# A nanobody against an archaeal DNA-binding domain

A surface that mixes charged side chains with nonpolar ones poses a chemical problem: a binder must cover the greasy parts without stranding polar groups away from water. Here that surface is mostly helical and belongs to a double-stranded DNA-binding domain protein from Candidatus Micrarchaeota, possibly just one domain of it.

Target: MSEEEELEQIKKKKLEAKKANEQLKATLRVALEEGAYNRIMNVAVANEELYLTAAKNVLVYYKRTGRKMNEVDLLSLLRAIKEQTETKTTITFHKK

Starting nanobody: QVQLAESGGGLVQAGGSLRLSCAASGRTSFILAMGWFRQAPGKERDFVAGIMVGSGNTYYADSVKGRFTITRDNYKNTLYLQMDSLKPEDTAVYYCKGEIPFNLDGGSKEVWGQGTLVTVSS

Co-folded model of the target and the binder:
């Protein structure tokens, strides 16, 4: 593979990622009530991994139900995701 | 790991009532939402009712609105479906479903109970 072909593939991947990120934000604006949208955008600044995981869960819920998630339910989602992550790191202490 | 166990199904006359229960056990703090689905003979599994654990918001299929009531006892981790004014068309196997958040590597986790048969006779 030539150097020019490698650079073109990298450029294409970056464009696709940027487009996907903008589409994600646009879909989240539709899939969340205003309070929840503001909350998840704050998460995006502070913790990208938590943001992406929560966003994907929000989209699955919206696609399945056609209903927006409110801030209370988003907070419940965030707590559950964080607890799952913390359980993996402390599995021997909290595993039953 | 979350396990769901349904009970309360049976045979009932049209116009009658039944109450289904779904006991959740294991890591129930992971549950985001719970719901009831049903599958009639020869048909696909259809949504009946759902509840968001956090807000308590409830949702119903049009075919059961006003007749069925979904509730959840947070202390017992038990989901209920009160079914009133039952019709022969409500005959189906009823399944309890729990939704658990997933990480970026996977799809949504759905946990299903074994199902409980409801038969409504005329």
């Amino acid at each position: 593979m030539s150097e020019e072909e490698e650079l073109e593939q990298i450029k294409k991947k970056k464009l696709e990622a940027k487009k996907a990120n903008e589409q994600l934000k646009a879909t989240l604006r539709v899939a969340l009530e205003e309070g929840a949208y503001n909350r998840i955008m704050n998460v995006a600044v502070a913790n990208e991994e938590l943001y992406l995981t929560a966003a994907k869960n929000v989209l699955v819920y919206y696609k399945r139900t056609g209903r927006k998630m409110n801030e209370v339910d988003l907070l419940s989602l965030l707590r559950a995701i964080k607890e799952q992550t913390e359980t993996k790191t402390t599995i021997t202490f909290h595993k039953k | 790991q979350v396990q769901l166990a349904e009970s309360g199904g049976g045979l009932v006359q049209a116009g009658g009532s039944l109450r289904l229960s779904c006991a959740a056990s294991g890591r129930t703090s992971f549950i985001l939402a719970m719901g009831w689905f049903r599958q009639a003979p020869g048909k696909e599994r259809d949504f009946v009712a759902g509840i968001m654990v956090g807000s308590g918001n409830t949702y119903y299929a049009d075919s059961v609105k006003g007749r069925f009531t979904i509730t959840r006892d947070n202390y017992k981790n038990t989901l209920y479906l009160q079914m009133d004014s039952l019709k022969p068309e409500d005959t189906a196997v009823y399944y309890c479903k729990g939704e658990i958040p997933f990480n970026l590597d996977g799809g949504s986790k759905e946990v299903w109970g074994q199902g409980t048969l409801v038969t409504v006779s005329s």

Numbering is sequential along each chain, not by an antibody scheme. All structures and binding effects are model predictions, and experiments might disagree. Each step mutates the incumbent, the best design so far, and is compared with it.

## Step 1: N103->S and L104->Y

Together, N103->S and L104->Y in CDR3 make the modelled interaction stronger. Binder N103 only grazed target T53 and K88, whereas serine rests against target Q84. Leucine lay on target T53; tyrosine also reaches E49, L50, I81 and T85. Binder P101 gains target I81 as well. Broader coverage probably helps, but this step cannot apportion the credit. Both mutations are carried forward.

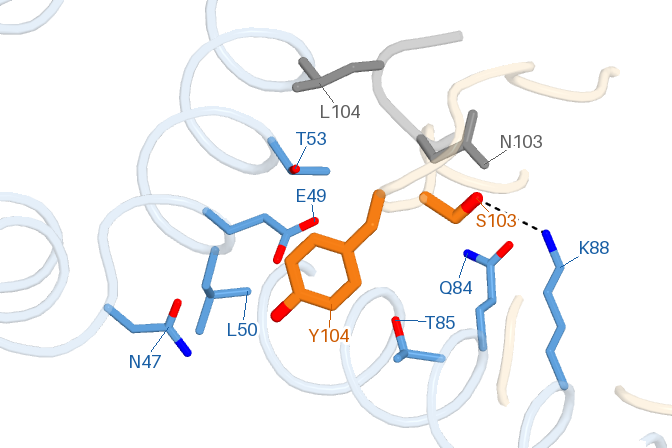
L104->Y and N103->S near target E49, T53 and Q84, with the old binder laid onto the new pose, old side chains gray, new ones orange and target residues blue. Throughout, dashed lines are the polar contacts of just the one model drawn; some don't hold up in repeat predictions, and the text doesn't count them.

## Step 2: S55->Y

With S55->Y in CDR2, predicted binding is far weaker. Serine sits against target V72 and hydrogen-bonds to D73 through both backbone and side chain. The variant cannot be placed reliably, perhaps because a ring is too bulky for this close polar contact.

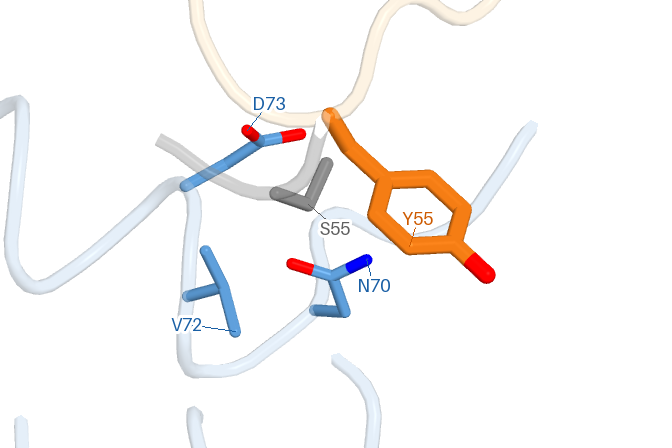
S55->Y with target N70, V72 and D73.

## Step 3: Y104->W

Y104->W in CDR3 is computed to be unfavorable. Tryptophan touches the same target residues as tyrosine, E49, L50, T53, I81 and T85, so the contacts do not explain the loss.

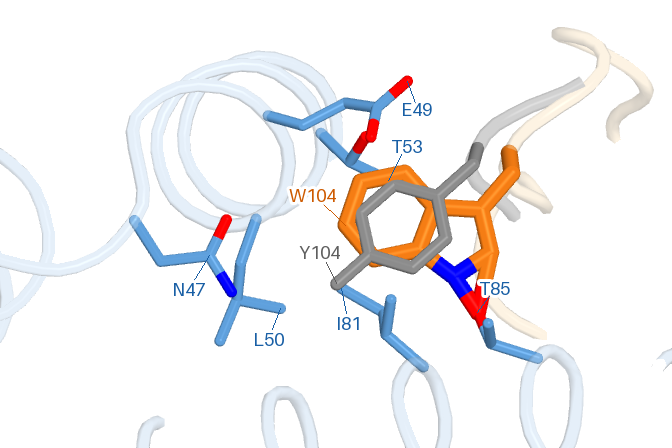
Y104->W with target E49, L50, T53, I81 and T85.

## Step 4: P101->Q

The CDR3 mutation P101->Q is predicted to impair binding severely. Proline nestles against target L77, A80 and I81, with a backbone hydrogen bond to Q84. Glutamine yields no trustworthy pose. A flexible polar residue probably suits this nonpolar patch poorly, and the loop may miss proline's stiffness.

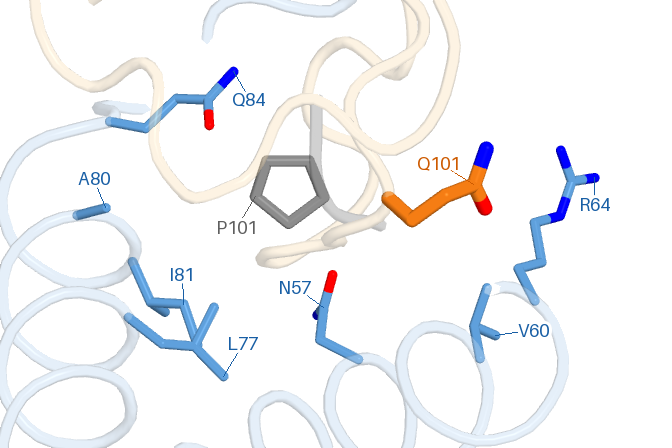
P101->Q with target L77, A80, I81 and Q84.

## Step 5: F30->G

F30->G in CDR1 leaves the nanobody much less likely to bind, by the model. The ring lay along target E83 and Q84, while glycine merely brushes A80 and E83. Even polar side chains have methylene stems, and covering these is probably the ring's contribution.

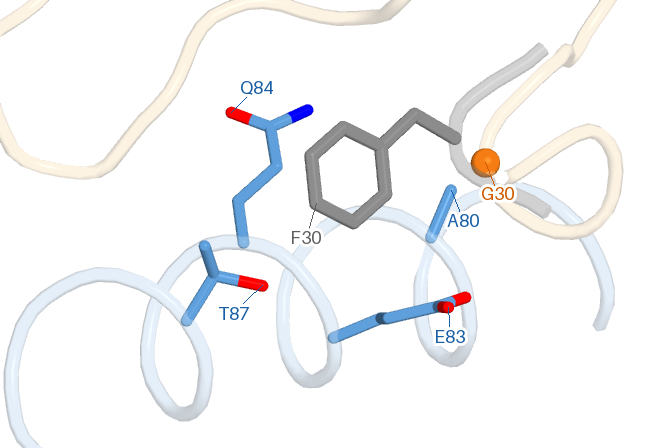
F30->G with target A80, E83, Q84 and T87.

## Step 6: Y104->E

The modelled interaction gets weaker with Y104->E. Glutamate gives up tyrosine's whole patch and only skims target K88, possibly repelled by target E49. Elsewhere, binder S29 loses its hydrogen bond to target E83, and binder P101 loses target I81. A new salt bridge from binder E110 to target R64 does not compensate.

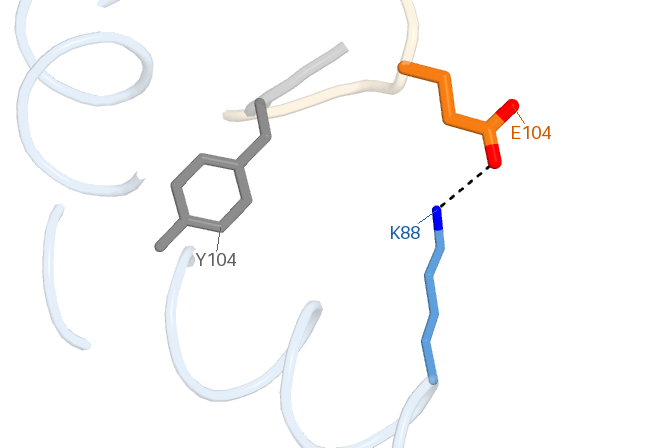
Y104->E with target K88, the old binder laid onto the new pose.

## Step 7: F30->G and M52->G

Combining F30->G in CDR1 with M52->G in CDR2 is computed to be highly unfavorable. The side chains that covered target E83 and Q84, and Y61 and D73, respectively, are gone, and no convincing complex emerges. F30->G was already very costly alone, so the share of M52->G is unclear.

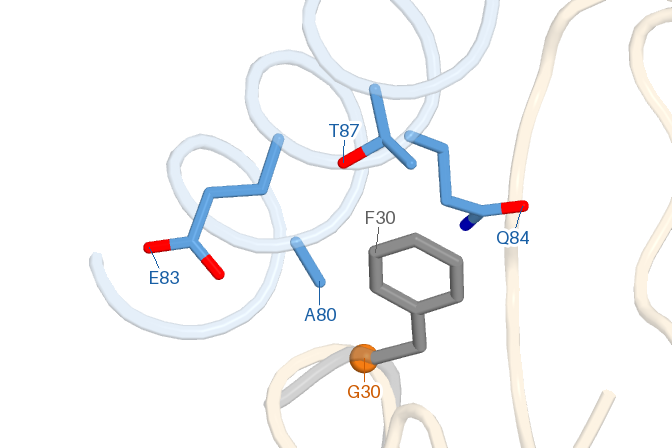
F30->G with target A80, E83, Q84 and T87, the variant laid onto the earlier design's pose.

## Step 8: Y104->L

Y104->L restores the starting residue, and predicted binding is weaker. Leucine keeps target E49, T53 and T85 but misses L50 and I81. Because binder S103 stays, this isolates a benefit of tyrosine over leucine, plausibly its longer reach to those nonpolar residues.

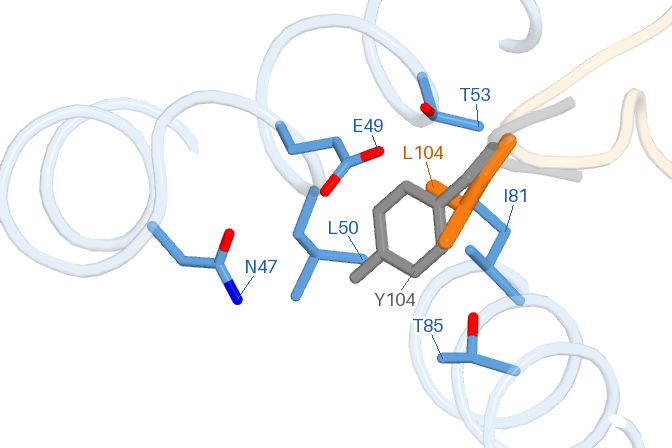
Y104->L with target E49, L50, T53, I81 and T85.

## Step 9: S55->M and F102->L

When S55->M in CDR2 accompanies F102->L in CDR3, the modelled interaction gets much weaker. Methionine lacks the hydroxyl that bonded to target D73, and leucine replaces a ring spread over target K56, N57 and V60. The pose becomes uncertain, and either mutation could be responsible.

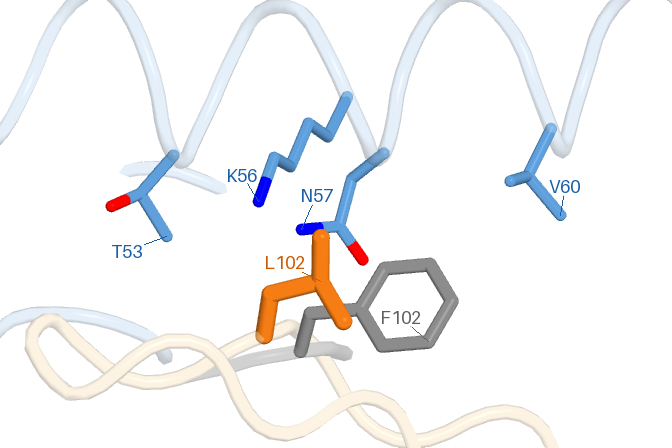
F102->L with target T53, K56, N57 and V60.

## Step 10: E99->V

E99->V in CDR3 is predicted to impair binding. Glutamate formed a salt bridge with target R64, whereas valine finds no lasting partner, and binder P101 slips off target I81. The lost charge pair is the likeliest cause.

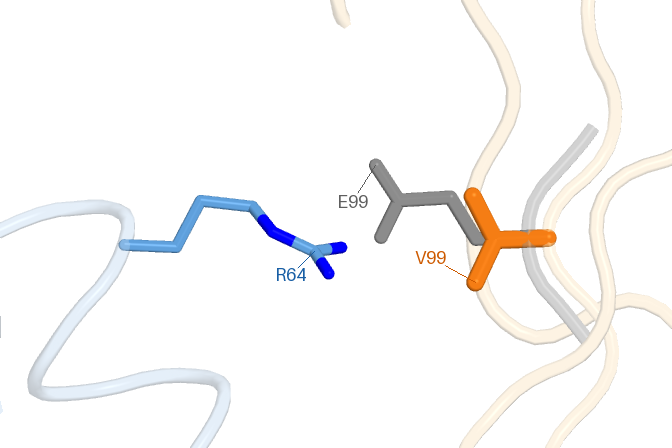
E99->V with target R64.

## Step 11: Y104->R

By the model, Y104->R makes the nanobody less likely to bind. Arginine forms a salt bridge with target E49 but abandons L50, T53, I81 and T85. An ion pair at the edge apparently cannot replace the ring's broad coverage.

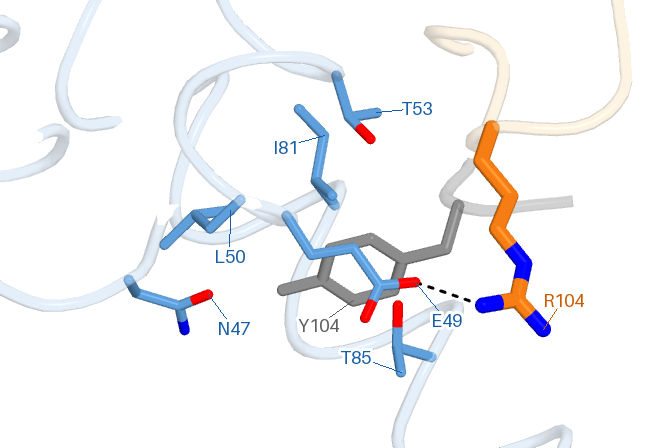
Y104->R with target E49, L50, T53, I81 and T85.

## Step 12: F30->N

Predicted binding is weaker after F30->N in CDR1. Asparagine makes only glancing contact with target A80, E83 and Q84, and binder P101 again loses target I81. As with glycine, the missing ring surface seems to matter, polar though the neighbors are.

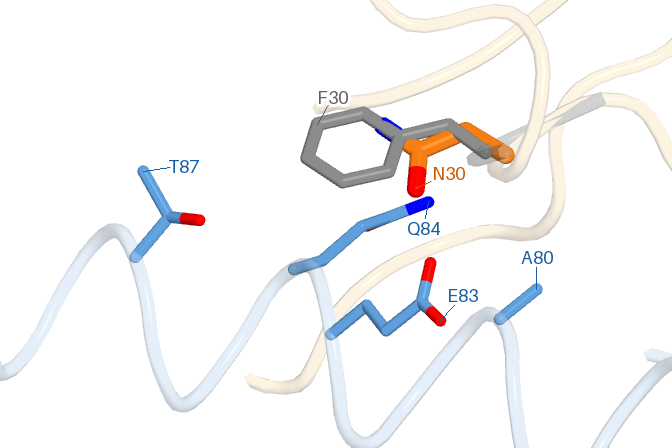
F30->N with target A80, E83, Q84 and T87.

## Step 13: R27->L and M52->V

R27->L in CDR1 plus M52->V in CDR2 is predicted to impair binding greatly. Arginine had just a light touch on target T87 and I91, while methionine lay against target Y61 and D73. The model settles on no pose. Shortening methionine is the more obvious suspect, but the mutations are not separated.

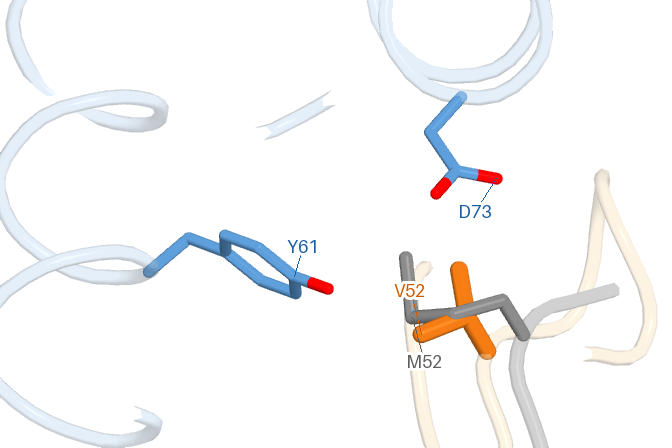
M52->V with target Y61 and D73.

## Step 14: M52->A

On its own, M52->A is computed to be strongly unfavorable. The contact of methionine with target Y61 and D73 gives way to an unresolved placement. A methyl group is presumably too short to fill that space, which could also account for the earlier variants with glycine and valine.

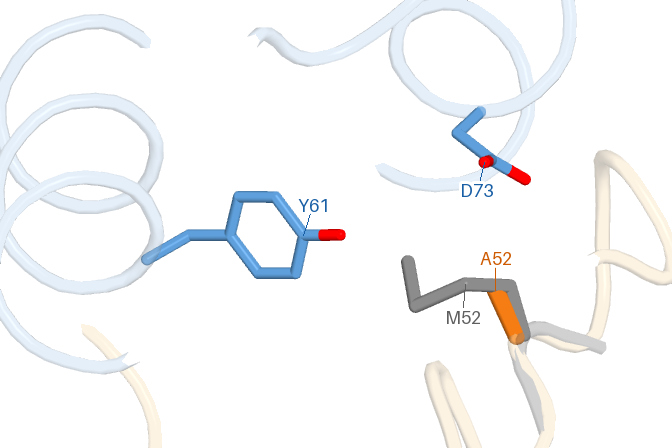
M52->A with target Y61 and D73, the variant laid onto the earlier design's pose.

## Step 15: L32->F

L32->F in CDR1 is predicted to improve binding. Leucine touched target S76 and L77; phenylalanine keeps L77 and trades S76 for Y61 and M69, a cluster that should suit an aromatic ring. Binder P101 adds contact with target Q84, although binder Y104 loses target L50 and binder K97 approaches the like-charged target R64. This variant becomes the incumbent.

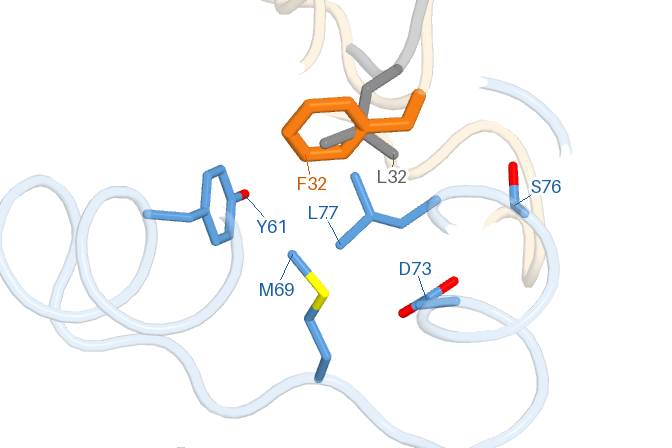
L32->F with target Y61, M69, S76 and L77.

## Step 16: V53->T

With V53->T in CDR2, predicted binding is essentially unchanged. Valine hardly met target S76, and threonine hydrogen-bonds to it. The bond may only repay the cost of taking both hydroxyls from water. The incumbent stays.

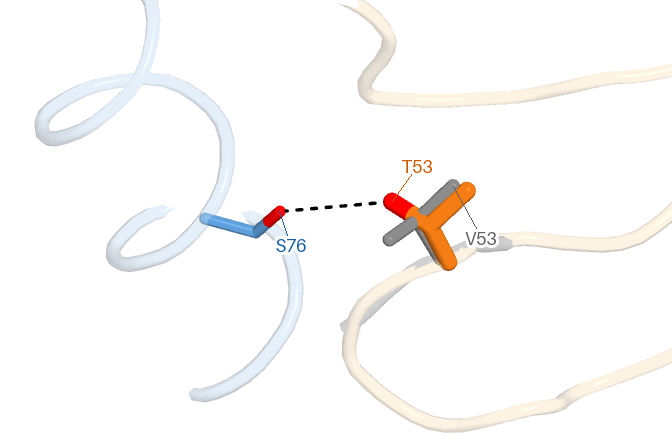
V53->T with target S76.

## What the predictions favor

The best design carries L32->F, N103->S and L104->Y. Its predicted binding is far stronger than the start's, with moderate confidence in the interface.

Final nanobody: QVQLAESGGGLVQAGGSLRLSCAASGRTSFIFAMGWFRQAPGKERDFVAGIMVGSGNTYYADSVKGRFTITRDNYKNTLYLQMDSLKPEDTAVYYCKGEIPFSYDGGSKEVWGQGTLVTVSS

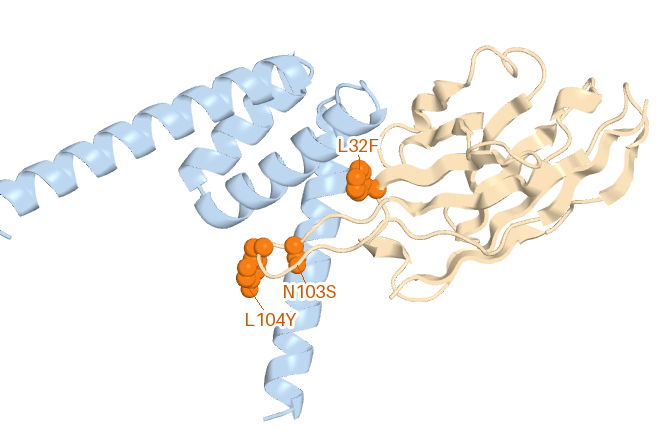
The final complex, target pale blue and binder pale orange, with side chains that differ from the start as orange spheres.

The predictions favor well-fitted nonpolar surface on the binder: phenylalanine at 32 against target Y61, M69 and L77, methionine at 52 against Y61 and D73, proline at 101 against L77, A80 and I81, and phenylalanine at 30 along E83 and Q84. Binder F102 covers target K56, N57 and V60, though it is never mutated alone. Tyrosine beats every alternative tried at binder 104, but the final model retains only its contact with target E49, so its exact seating is uncertain.

The favored polar anchors are small binder S55 at target D73 and acidic binder E99 at target R64. In the final model, binder S103 and D105 also engage target K88.

The model argues against shrinking binder 30 or 52, adding bulk at 55, removing the proline at 101 or the charge at 99, and putting a charge at 104. A new salt bridge or hydrogen bond does not by itself ensure better predicted binding, especially when it costs surface contact.